Scientist: The target is an SprT-like domain-containing protein from unclassified Caudoviricetes: MKNRNVISVVGGVKHERHIAEKCVAHMIDKLMPRMKTLDIEVEIKNIPGSAIGYCDMQDTNREFTLEIQKGLTLKELVTTVVHEMIHVKQYARKEMDVEGKTWKRCFVVEGTGYYDLPWEKEAYRLQDKYAQSVWDADIL

The starting nanobody, numbered sequentially along the chain, is: QVQLVESGGGLVQVGGSLRLSCVVSGSDFEKVAIGWYRQAPGKRREMVADISSDGSTDYAGSVKGRFTISRDNAKKTSYLQMNNVKPEDTGVYYCRLDDERRYWGQGTQVTVSS

The predicted pose of the binder on its target:
Amino acid sequence: MKNRNVISVVGGVKHERHIAEKCVAHMIDKLMPRMKTLDIEVEIKNIPGSAIGYCDMQDTNREFTLEIQKGLTLKELVTTVVHEMIHVKQYARKEMDVEGKTWKRCFVVEGTGYYDLPWEKEAYRLQDKYAQSVWDADIL
Amino acid sequence: QVQLVESGGGLVQVGGSLRLSCVVSGSDFEKVAIGWYRQAPGKRREMVADISSDGSTDYAGSVKGRFTISRDNAKKTSYLQMNNVKPEDTGVYYCRLDDERRYWGQGTQVTVSS
């Protein structure tokens, strides 16, 4: 049984990896301070789609891969990592399912647009607050 | 509803070849990126190859020169041609569609044997 969280960051350039690691650690402390079994890999890369970040749950709701677009500005990088870590919290607390059909045990209407999905609405609503908390902590 | 169905997996001898297919429905296929990922037991799912909507490709270093990703927009299908396969290529292969959301197929097993 794991008794400490694991954060690994690969790809991108050195300062991007440093910033991502610090942001992930900060967000664990803010959103999931009692969780000690998280395993989070951050891949900084050219993402082929239109989005600049993704959160993929692996085999369990304690194991995640975050994909973050390479070459973001500092502000974009912090905000994007914060956004994806809100999704980590949503999975880890079982607030949404991996198939994207339920939110807090209630079915979501099929065909709901991306920006109207409740997990995305929460993430967009909270990301600026938590990004500010990264800046206020002066940890970068 | 977006659906991805992989096929073409199976048993292949070391040094042999295999072609995987991923048929996509429920999306505007011409505008999306498609990726192939693989997962061995007990390991994280890893990128193998991806292809953007404009046809640009990227490969994992371990497969570069041996695997080729392609897409046929008319058939809404992505292909992964696997040549000169190695034991470390064994695993479940998933296709992934990247739009505003990310979608995964159910996977197809590839087993490389001597």

All structures here are computed rather than measured, and every verdict on binding comes from a predicted interface score.

What happens with A33L? The binder's Ala33, in CDR1, rests against the target's Pro48.

Colleague: The mutant ranks lower than the starting design, which stays the template. No reliable binding pose emerges, perhaps because leucine needs more room than this loop leaves.

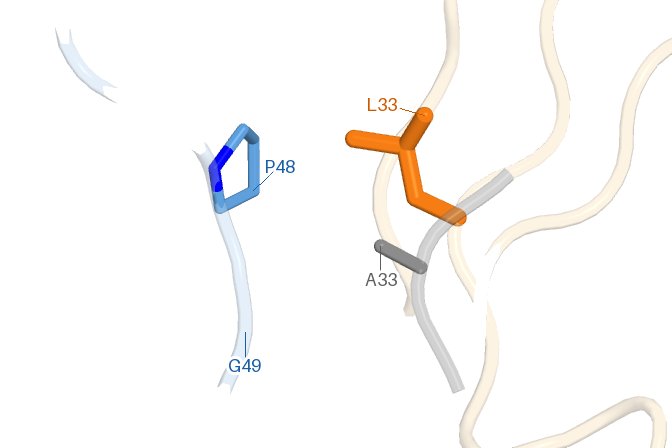
A33L beside target Pro48 and Gly49, with the old side chain gray, the new one orange and target residues blue. Throughout, dashed lines are the polar contacts of just the one model drawn; the text follows the consensus of the predictions, so the two can differ.

Scientist: And R101H, in CDR3, where arginine lies against the target's Leu117?

Colleague: Predicted binding is weaker, so the template stands. The model cannot place this mutant with confidence, leaving no contacts to explain why.

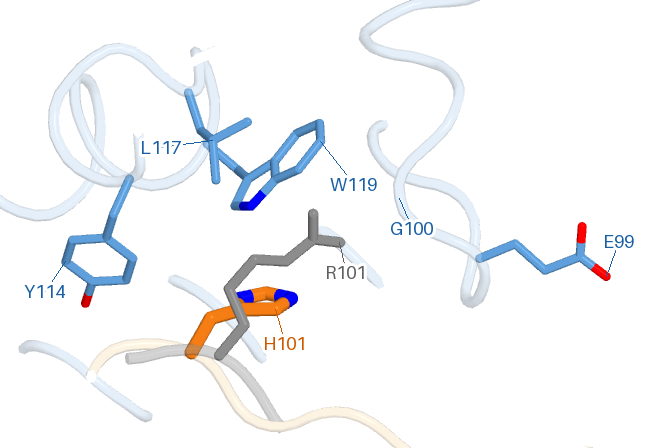
R101H near target Tyr114, Leu117 and Trp119.

Scientist: What about I34A? This CDR1 isoleucine has no lasting contact with the target.

Colleague: It is superior by the score and becomes the template. Alanine makes no steady contact either, so the effect is presumably indirect, perhaps through the nanobody's own packing.

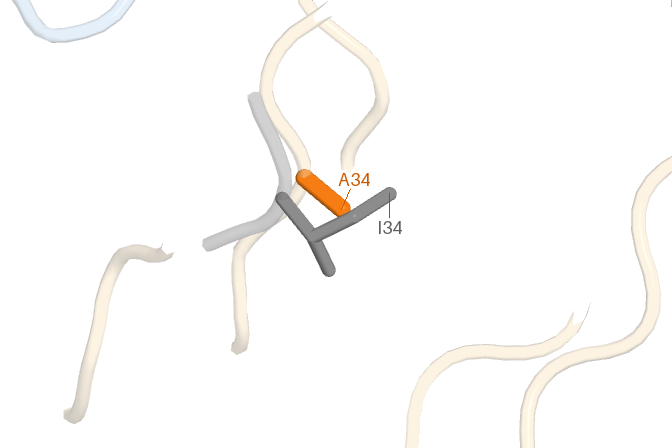
I34A, with no target residue close enough to be drawn.

Scientist: Suppose R96P and R101W come together in CDR3. Arg96 forms a salt bridge with the target's Glu67 and sits near the like-charged Lys45, while Arg101 now touches Tyr114 and Leu117.

Colleague: That mutant is far less likely to bind, by the model, and is dropped. Its pose is uncertain. Proline might distort the base of the loop, or tryptophan might be too bulky, but the two effects cannot be separated.

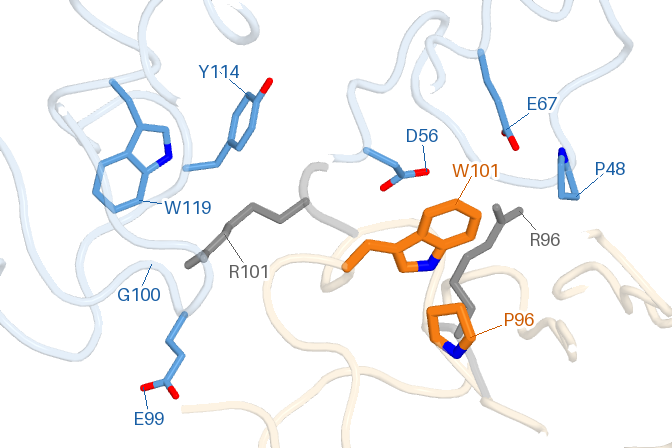
R96P and R101W laid onto the earlier design's pose, near target Pro48, Glu67, Tyr114 and Trp119.

Scientist: How does R96Y fare, replacing that same arginine between the target's Glu67 and Lys45?

Colleague: It ranks about level, and the template is unchanged. Tyrosine finds no steady partner, so losing the salt bridge may be offset by relieving the repulsion. Elsewhere, the binder's Arg45 gains a salt bridge to the target's Asp56, while Arg102 loses its own.

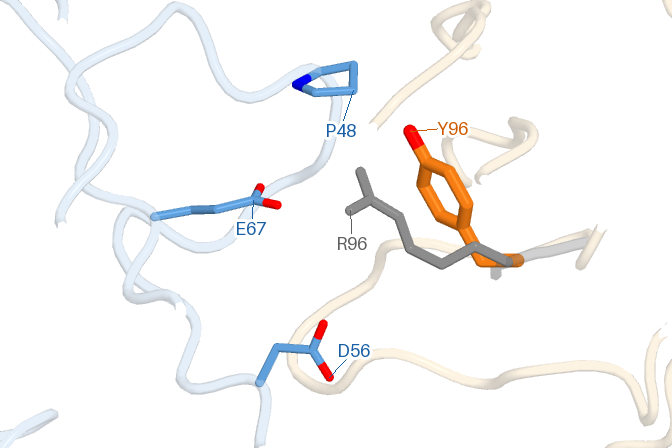
R96Y with target Pro48, Asp56 and Glu67.

Scientist: What does D98P do? This CDR3 aspartate leans on Tyr54, in a target strand.

Colleague: The modelled interaction gets much weaker, so the edit is discarded. There is no dependable pose. Proline may restrict the backbone just where neighbouring Asp99 uses it to hydrogen-bond with Tyr54.

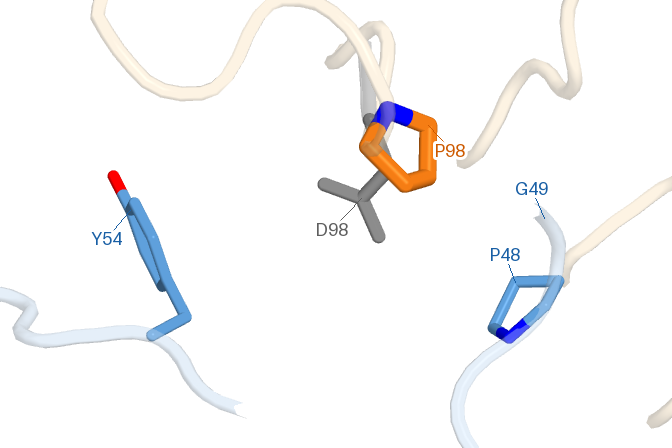
D98P near target Pro48, Gly49 and Tyr54.

Scientist: Take R102Q, also in CDR3. The arginine lies against the target's Tyr54 and Asp56 and forms salt bridges with Asp56 and Glu67.

Colleague: It is far inferior by the score and is not kept. The model settles on no convincing pose. Glutamine cannot make those salt bridges and may offer too little packing in exchange, though this alone does not show that charge is required.

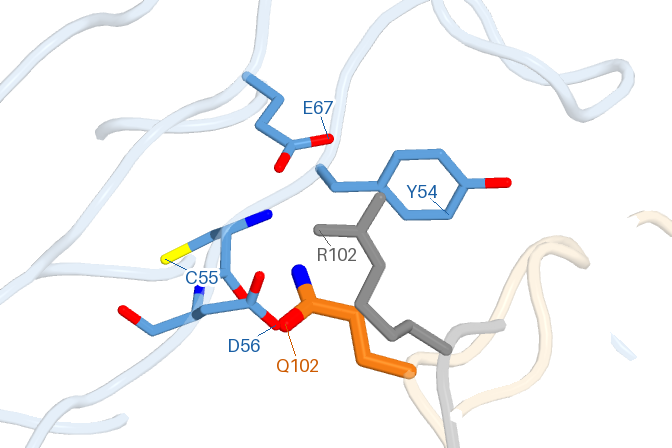
R102Q laid onto the earlier design's pose, near target Tyr54, Cys55, Asp56 and Glu67.

Scientist: And D98Y, at the aspartate that touches the target's Tyr54?

Colleague: Predicted binding is stronger, making this the new template. Tyrosine keeps that contact and extends to the target's Ile47 and Pro48. An aromatic ring probably suits this largely nonpolar patch better than a small, charged group. Nearby, the binder's Arg102 loses its bridge to Glu67 but gains a hydrogen bond to the backbone of Cys55, and Trp104 lets go of Asp56.

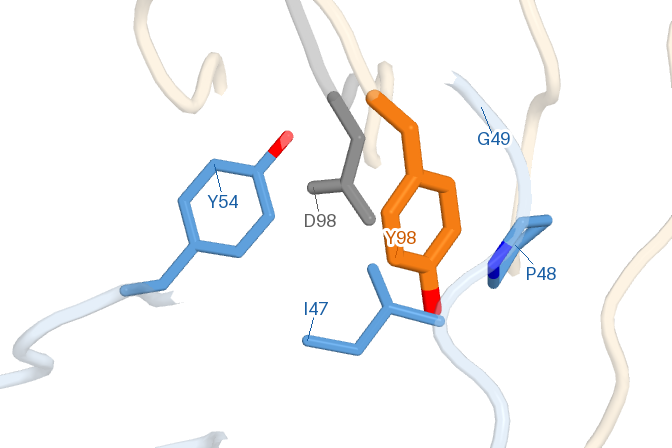
D98Y with target Ile47, Pro48, Gly49 and Tyr54.

Scientist: What about E100K with R101P? In CDR3, Glu100 touches Tyr114 on a target helix, and Arg101 touches Tyr114 and Leu117.

Colleague: The pair ranks higher, and both edits enter the template. Lysine lies against the target's Ala51 and Tyr114 and hydrogen-bonds to Tyr115. Proline retains only Tyr114, and the binder's Tyr98 slips off Tyr54. Lysine's reach and a stiffer loop could each help, but neither edit can take the credit alone.

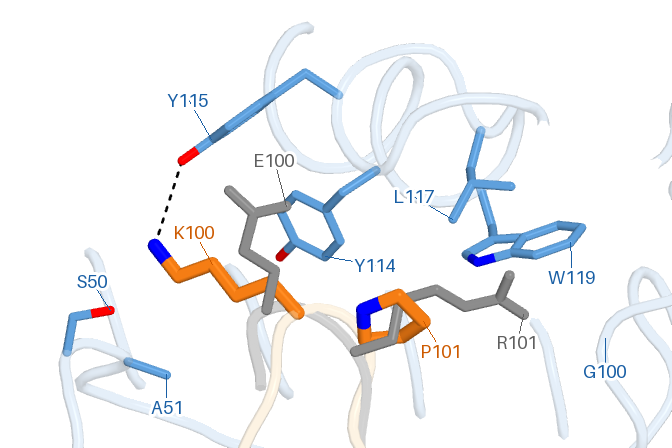
E100K and R101P near target Ala51, Tyr114, Tyr115 and Leu117.

Scientist: Does K100R change things, with lysine contacting the target's Ala51, Tyr114 and Tyr115?

Colleague: Predicted binding is essentially unchanged, so lysine stays. Arginine reproduces all three contacts, as might be expected of another long side chain with a hydrogen-bonding tip.

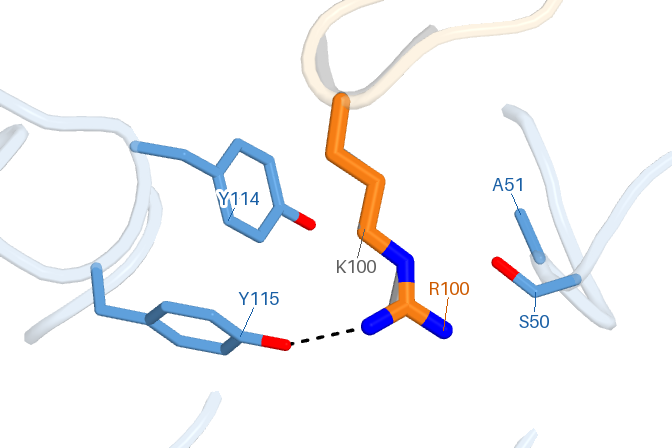
K100R with target Ser50, Ala51, Tyr114 and Tyr115.

Scientist: And R96M? At this point, Arg96 has only its salt bridge to the target's Glu67.

Colleague: The two are comparable by the score, and arginine remains. Methionine makes no lasting contact, but the binder's Arg102 switches its salt bridge from Asp56 to Glu67, which may compensate. As with tyrosine, the bridge from position 96 looks dispensable.

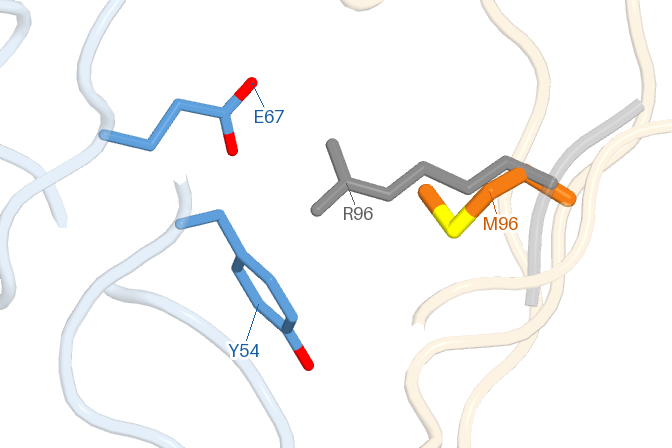
R96M near target Tyr54 and Glu67.

Scientist: How about R102F? Arginine currently touches the target's Tyr54, hydrogen-bonds to the Cys55 backbone and pairs with Asp56.

Colleague: The mutant is about as likely to bind, by the model, and the template holds. Phenylalanine lies across all three residues, and the binder's Tyr98 regains Tyr54. Nonpolar packing can apparently replace the charge in this template. Glutamine might have lacked that packing, though it sits in an earlier background.

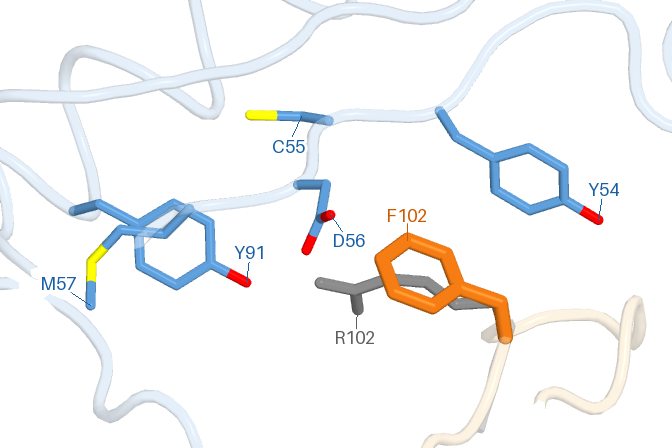
R102F with target Tyr54, Cys55, Asp56 and Met57.

Scientist: What comes of K100M, at the lysine that rests on the target's Ala51 and Tyr114 and bonds to Tyr115?

Colleague: The modelled interaction gets weaker, so lysine is retained. Methionine preserves the packing but lacks the hydrogen bond. That loss could contribute, although one mutant cannot establish it as the cause.

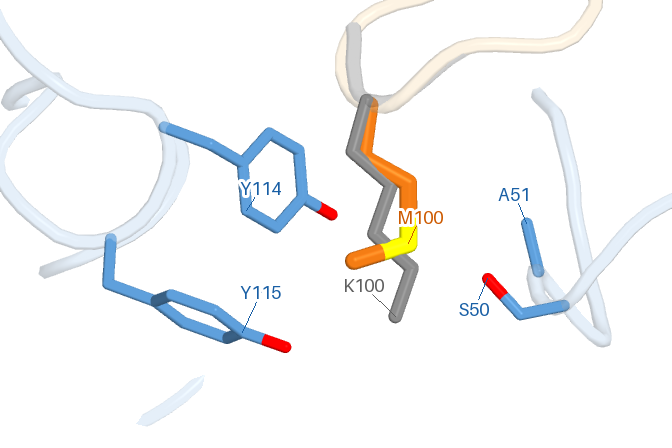
K100M near target Ser50, Ala51, Tyr114 and Tyr115.

Scientist: And K100L, starting from those same three lysine contacts?

Colleague: It ranks roughly alongside the template, which stays. Leucine touches only the target's Tyr114, giving up both Ala51 and the bond to Tyr115. So that hydrogen bond does not seem essential, and the contacts do not explain why methionine fares worse than leucine.

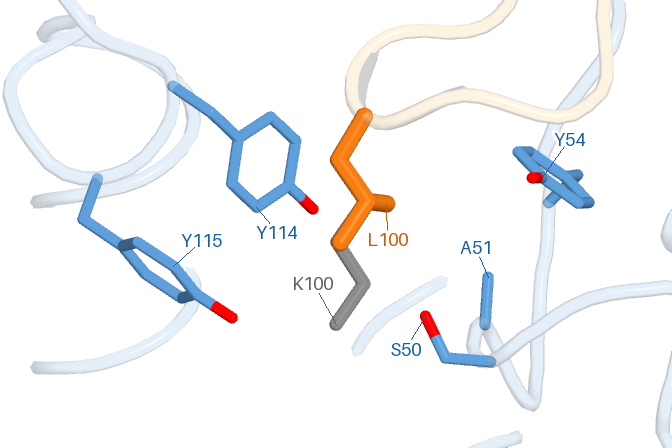
K100L with target Ala51, Tyr54, Tyr114 and Tyr115.

Scientist: What does R102P do, replacing the arginine that engages the target's Tyr54, Cys55 and Asp56?

Colleague: It is superior by the score and becomes the template. Proline touches only Tyr54, and the binder's Tyr98 recovers its own contact with that ring. Since phenylalanine also restores that contact without ranking higher, the advantage may come from adjacent prolines holding CDR3 in a suitable shape.

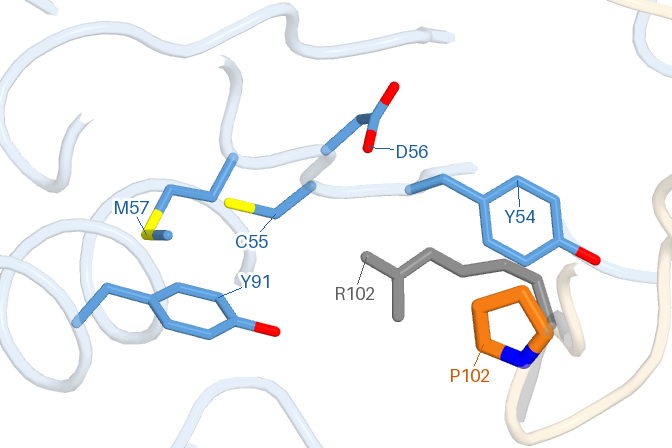
R102P near target Tyr54, Cys55, Asp56 and Met57.

Scientist: Which design is best overall?

Colleague: That latest template, carrying I34A, D98Y, E100K, R101P and R102P. It ranks far higher than the start, with a confidently predicted interface. Its sequence is: QVQLVESGGGLVQVGGSLRLSCVVSGSDFEKVAAGWYRQAPGKRREMVADISSDGSTDYAGSVKGRFTISRDNAKKTSYLQMNNVKPEDTGVYYCRLYDKPPYWGQGTQVTVSS

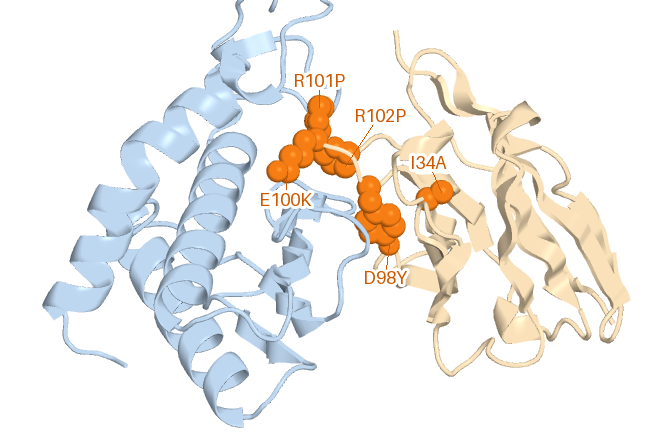
The whole final complex, with the target pale blue, the binder pale orange and the side chains that differ from the start as orange spheres.

Scientist: So what does this target want from a binder?

Colleague: The predictions favor a CDR3 that covers the target's nonpolar and aromatic surfaces. That means tyrosine at binder position 98 against Ile47, Pro48 and Tyr54, with the backbone of Asp99 bonding to Tyr54. Position 100 takes lysine, arginine or leucine against Tyr114. Proline fits at 101, at least alongside Lys100, and is preferred at 102. In CDR1, they favor alanine at both 33, which meets Pro48, and 34, which lies off the interface.

The framework supplies much of the polar contact, though no edit tests it. The binder's Arg44 pairs with the target's Asp39 and Glu41, and Arg45 with Asp56. Its Tyr37 hydrogen-bonds to Lys45 and Glu67, and Gln39 to Asp59. In CDR3, Arg96 also pairs with Glu67, but tyrosine or methionine serves about as well.

In the backgrounds tried, the predictions argue against leucine at 33, proline at 98, methionine at 100, histidine at 101, glutamine at 102, and proline at 96 combined with tryptophan at 101.